Target, the UPF0102 protein MANY_04560 from Actinomycetes: MTRGQLGALGEERAVEHLRARGLRILARNWRCRYGELDVIAADAAGTVVFVEVKTRSGDGFGGLAQAVTPQKVRRLRRLAGLWLAEQDQRWAAVRIDVIGVRVGRQREPEVFHLEGVG

Starting design, a 75-residue minibinder: MKAKKEADKKFKKVLKKFPKKQRKRLKKLYKRLRSSPAYEIFLDAFVFIVEDVENGKSSLDELLDLMERLVRRLR

The two are predicted to dock like this:
Amino acid sequence: MTRGQLGALGEERAVEHLRARGLRILARNWRCRYGELDVIAADAAGTVVFVEVKTRSGDGFGGLAQAVTPQKVRRLRRLAGLWLAEQDQRWAAVRIDVIGVRVGRQREPEVFHLEGVG
Amino acid sequence: MKAKKEADKKFKKVLKKFPKKQRKRLKKLYKRLRSSPAYEIFLDAFVFIVEDVENGKSSLDELLDLMERLVRRLR
Repeated sequence: MTRGQLGALGEERAVEHLRARGLRILARNWRCRYGELDVIAADAAGTVVFVEVKTRSGDGFGGLAQAVTPQKVRRLRRLAGLWLAEQDQRWAAVRIDVIGVRVGRQREPEVFHLEGVG
Repeated sequence: MKAKKEADKKFKKVLKKFPKKQRKRLKKLYKRLRSSPAYEIFLDAFVFIVEDVENGKSSLDELLDLMERLVRRLR
């Protein structure tokens, strides 16, 4: 499986996970001149959730919280702010999450969801 | 990391680049961004665009527009 195929599998599993928890997907792979956001979703209460998806294969994956550096969170905050500025809608709240997807020898990938990392 | 401390320094510097007529409005907008429940997101986006202005990649008008739009995004 190529890196591109692995990333696409991870994103699809993250989206399935979010939908199973009642979130509506607003955008995937949103891009601007400064970078991109993996998944943008909203819950019924009006919280918009910016989701970074990290996909790994094998057992070499460390703790998910350790894979999210302050520098990466700051970058996500910058991009989240730019996306928010483009919308006309008002939101009740905003949140940044990380979803880790571990693809191993199992038939079902493992999904780890960290809410409110930044 | 202290988003407010960094943003305050950037705000003080960039405020001086605006016409005096606009400075009261900018102070009001900045105060609203800084006091928001989403201030970390708002202030990180603010600092990033200020740096873009400092590097000639964005205008003062674009920064003002960003600030006005962001204050309207939360209820």

The site comprised a helical stretch of the target from R74 to A85, the loop and strand residues that follow it up to I96, and a separate loop bearing R33 and Y34. The binder approached it mainly through helices 3 and 4. All structures and binding effects described here were inferred by computation, not observed in experiments.

## Trial 1: K57E

K57E reversed the charge of a binder loop residue that only grazed target R33. Once this swap was made, the predicted interaction was greatly undermined. No reliable complex emerged, which the lysine's marginal contact did not explain.

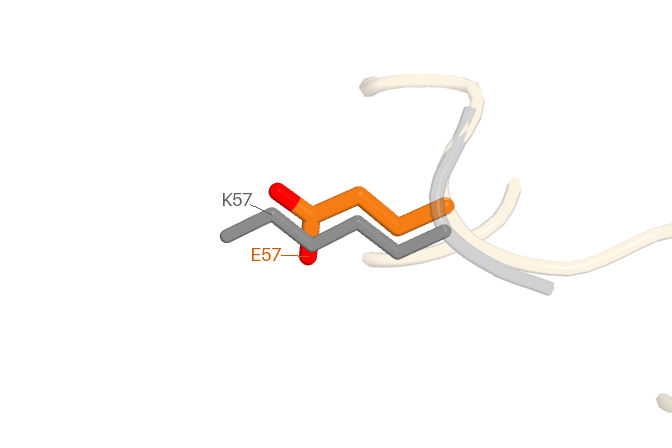
K57E, with no target residue near enough to draw; close-ups show old side chains in gray, new ones in orange and target residues in blue. These views use one predicted model apiece and draw its polar contacts as dashes; the discussion ignores those that don't recur across predictions.

## Trial 2: L66I

L66, in binder helix 4, lightly touched target L82 and A85. The model suggested that L66I may render the binder far less potent than the current lead, still the starting design. Isoleucine brushed only A85. Its branching near the backbone may have disturbed the binder's helix packing.

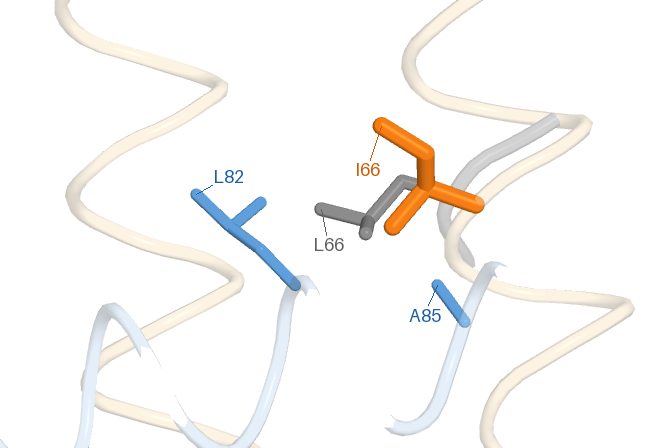
L66I with target L82 and A85.

## Trial 3: K57D

This trial put a short acid in place of the binder lysine near target R33. The sequence containing K57D was predicted to bind much more loosely. The backbone of D57 hydrogen-bonded to R33, but binder D44 lost its salt bridge to target R74, and binder R75 its backbone bond to target W91, suggesting a shifted pose.

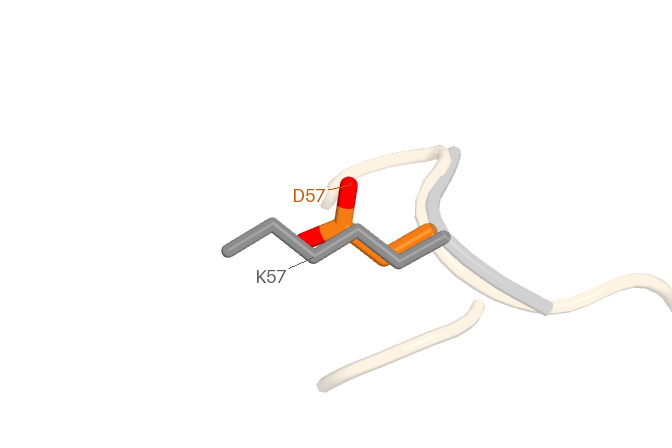
K57D, with no target residue close enough to show.

## Trial 4: D52W

D52, in binder helix 3, formed a salt bridge with target R33 and both hydrogen-bonded to and rested against Y34. After D52W, the computed affinity was far lower. Tryptophan kept only the packing on Y34. Binder E62 took up a bridge to R33, but the binder's tail lost contacts with target W91 and A93. Bulk apparently could not replace the acid's polar bonds.

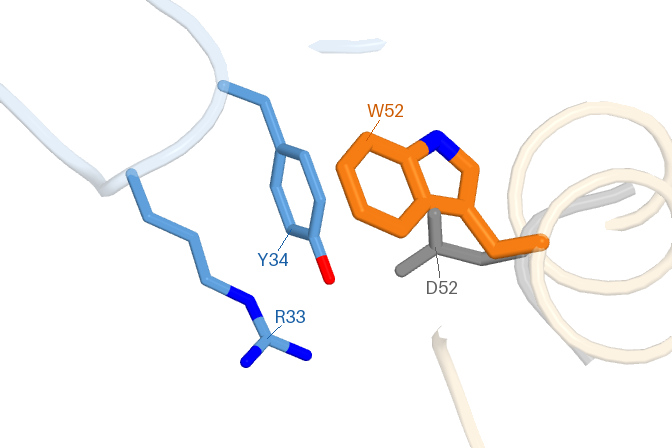
D52W with target R33 and Y34.

## Trial 5: K57S

K57S gave the binder's loop a small, neutral residue where lysine had skimmed target R33. With this swap, the modelled interaction was severely weakened, although the S57 backbone bonded to R33 and binder L74 reached target V94. Since neutral and acidic replacements fared alike, the lysine may have supported the binder's own structure.

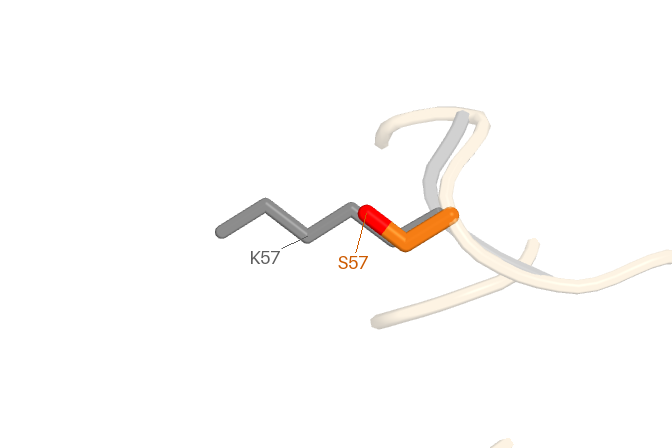
K57S, with no target residue within drawing range.

## Trial 6: E6D/R73Y

Binder E6, in helix 1, paired with target R74. Binder R73, in helix 4, lay against target L84, Q87 and D88 and bonded to the backbones of Q87 and W91. E6D/R73Y was expected to make the binder far less potent. Its placement became uncertain; either the acid's shorter reach or the loss of arginine's flexible hydrogen-bond donor could have been responsible.

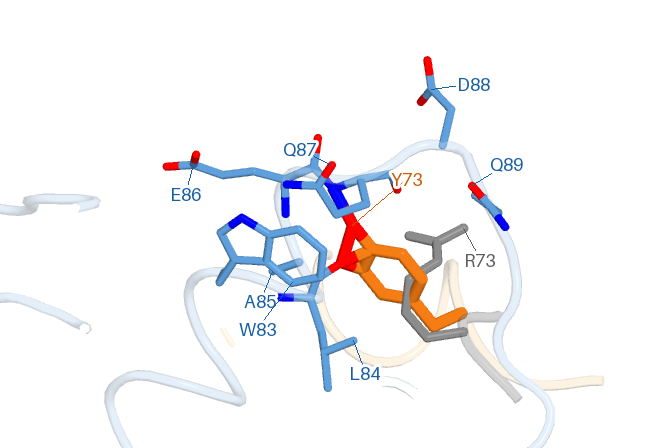
R73Y with target residues W83 through Q89.

## Trial 7: D44E

D44, in binder helix 3, packed against target R74 and R77 and formed salt bridges with both. The sequence containing D44E bound more tightly in the prediction and became the current lead. E44 lay against R74, R77 and now R78, though without the salt bridges, while binder L74 left target W91. The extra methylene probably fitted the arginine cluster better while retaining a complementary charge.

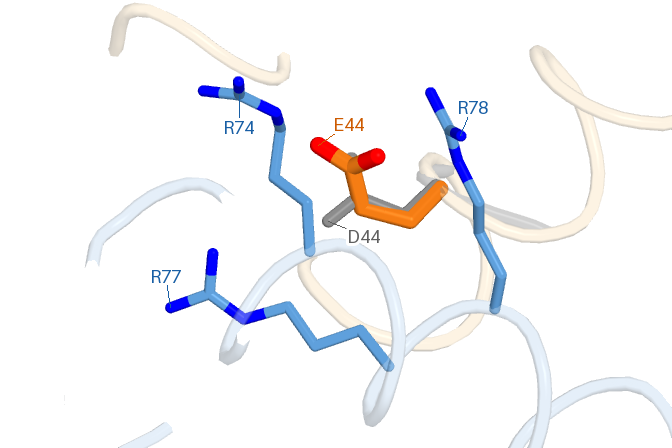
D44E with target R74, R77 and R78.

## Trial 8: S58E/R69I

In the current lead, binder loop residue S58 barely reached target R33 and Y34, while R69 in helix 4 contacted target A85 and bonded to its backbone. After S58E/R69I, the predicted affinity fell sharply, and no dependable pose was found. Isoleucine's side chain cannot donate a hydrogen bond, but its effect was not separable from that of S58E.

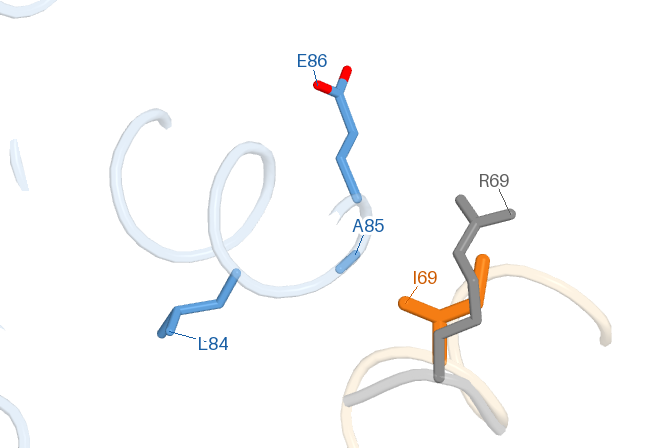
R69I, laid onto the earlier design's pose, with target L84, A85 and E86.

## Trial 9: R72A

R72, in binder helix 4, made only glancing contact with target R90. Once R72A was made, the computed interaction was much weaker. Alanine still grazed R90, and binder L74 regained target W91. Binder R73 gained backbone bonds to target L84 and A85 but lost its hold on D88 and Q89. R72 may have helped position its neighbor.

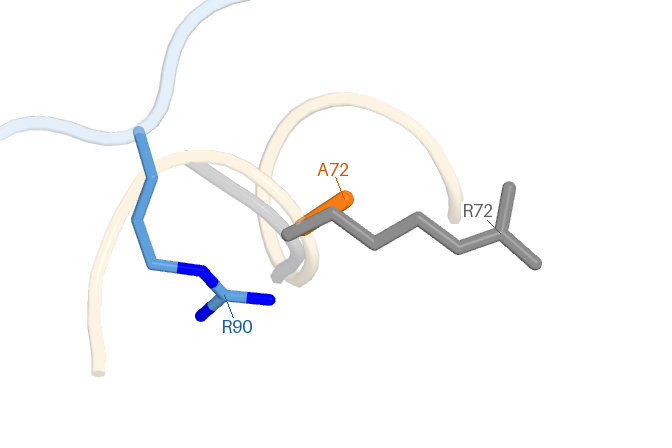
R72A with target R90.

## Trial 10: A38V/A45D

Binder A38, in a loop, sat at the fringe of target V94, and A45, in helix 3, rested on target G81. Modelling indicated that A38V/A45D may leave the binder far less potent. No credible complex formed. A carboxylate pressed against the glycine would probably be crowded and poorly solvated, although A38V may also have contributed.

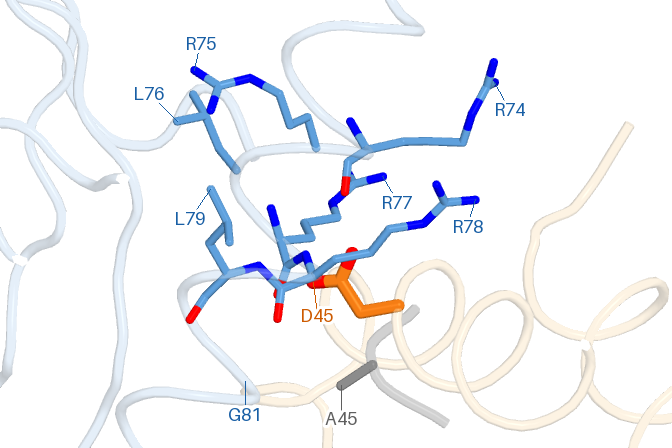
A45D, laid onto the earlier design's pose, with target R74 through L79 and G81.

## Trial 11: F48H/R75M

F48, in binder helix 3, contacted target Y34, R78 and L82, and the binder's terminal R75 now only brushed target W91. The sequence containing F48H/R75M was computed to bind far more loosely, without a settled pose. A polar ring beside L82 or the loss of the terminal arginine might have been the cause.

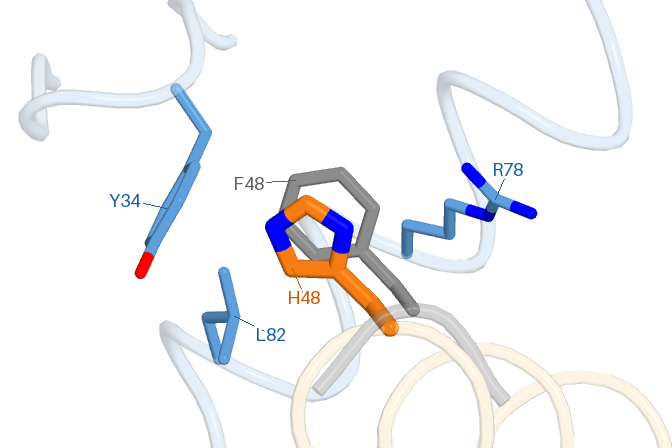
F48H with target Y34, R78 and L82.

## Trial 12: L70Y

L70, in binder helix 4, covered target G81 and A85. After L70Y, the expected affinity was much lower, and the binder could not be placed with confidence. These small residues leave the target helix closely exposed, and tyrosine was probably too large for the space.

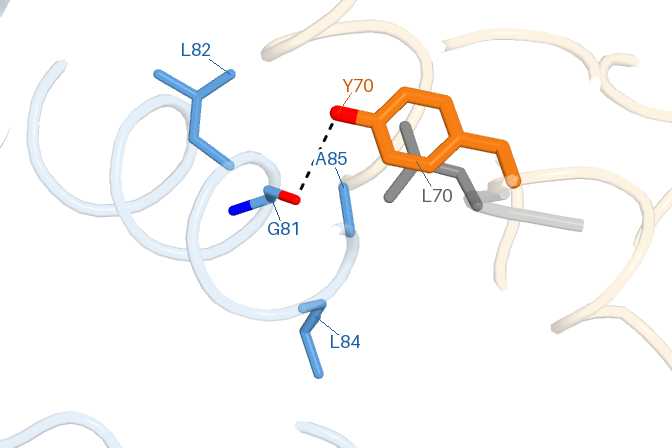
L70Y with target G81, L82, L84 and A85.

## Trial 13: I41Y/L66F

Binder I41, in helix 3, nestled among target R77, A80, V94 and I96, while L66 lay at the edge of target L82 and A85. Once I41Y/L66F was made, the predicted interaction deteriorated badly, leaving no trustworthy pose. Either aromatic ring could have overfilled a space shaped for an aliphatic side chain.

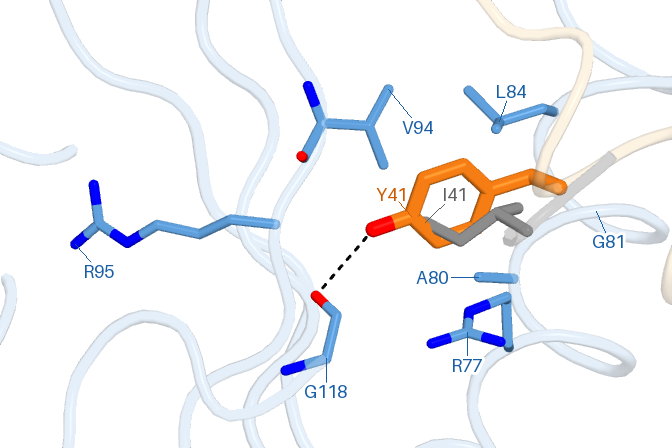
I41Y with target R77, A80, G81, L84, V94, R95 and G118.

## Trial 14: E44W

Binder E44 lay across target R74, R77 and R78. E44W was predicted to render the binder far less potent than the current lead, and it yielded no convincing complex. Tryptophan can stack with arginine, but this cluster seemed to prefer a slender acid.

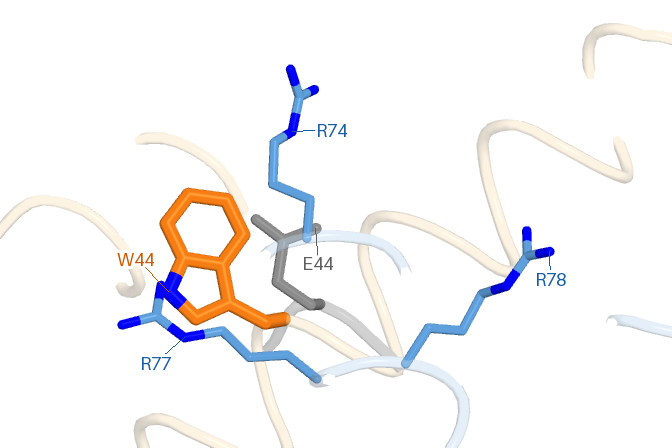
E44W with target R74, R77 and R78.

## Trial 15: E40P/F48A

In binder helix 3, E40 packed and formed a salt bridge with target R77, and F48 spanned target Y34, R78 and L82. The sequence containing E40P/F48A was modelled as binding more tightly and became the current lead. P40 still rested on R77, and A48 touched only R78. New salt bridges joined binder E51 to target R78 and binder E62 to target R33. Proline may have steadied the start of the helix, and alanine may have allowed a closer approach, but neither was tested alone.

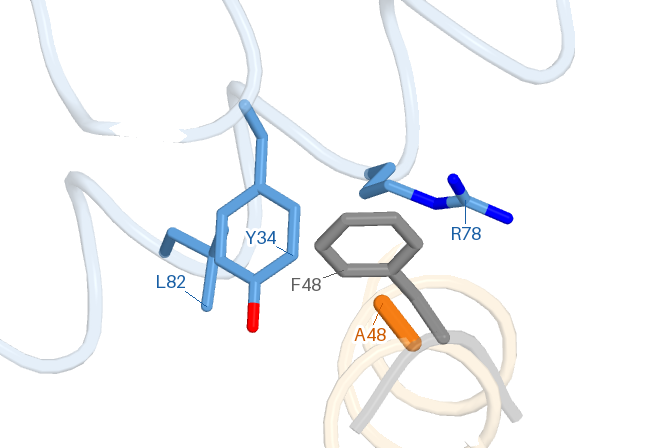
F48A with target Y34, R78 and L82.

## Trial 16: D52E/R69N

Binder D52 engaged target R33 and Y34, and binder R69 held target A85. After D52E/R69N, the predicted affinity was lower than the current lead's. Both new residues kept their predecessors' contacts, while binder R73 traded a backbone bond with target Q89 for one with L84. The contacts gave no clear explanation, though altered side-chain lengths may have strained the fit.

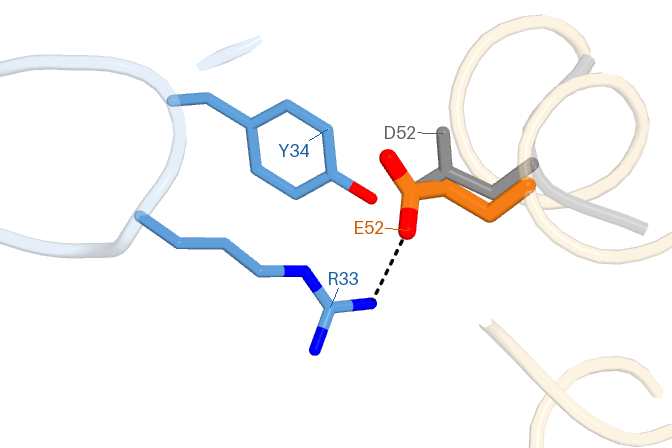
D52E with target R33 and Y34.

## Final design and target preferences

The best design carried E40P/D44E/F48A. It had a confidently modelled interface and was predicted to bind far better than the start.

Final sequence: MKAKKEADKKFKKVLKKFPKKQRKRLKKLYKRLRSSPAYPIFLEAFVAIVEDVENGKSSLDELLDLMERLVRRLR

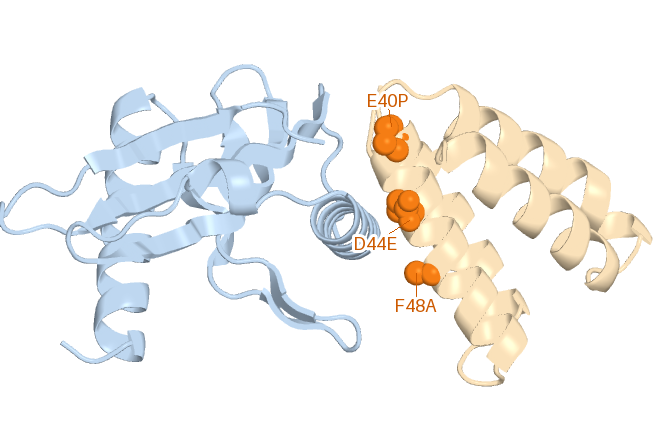
The final complex, with the target in pale blue, the binder in pale orange and side chains differing from the start as orange spheres.

The predictions favored acidic binder residues facing the target's arginines: glutamate at 44 against R74, R77 and R78, E51 beside R78, and D52 and E62 at R33, with D52 also bonding to Y34. Nonpolar packing came from binder I41 near target A80, V94 and I96, A45 and L70 over G81, and I49 against Y34 and L82. Binder R69 and R73 supplied hydrogen bonds to the target backbone at A85, Q87, Q89 and W91. Proline at 40 and alanine at 48 were favored as a pair.

The predictions disfavored large aromatics at binder positions 44, 52 and 70 and, on the weaker evidence of paired swaps, tyrosine at 41 or an acid at 45. They also favored keeping binder K57, L66 and R72, despite how little these touched the target.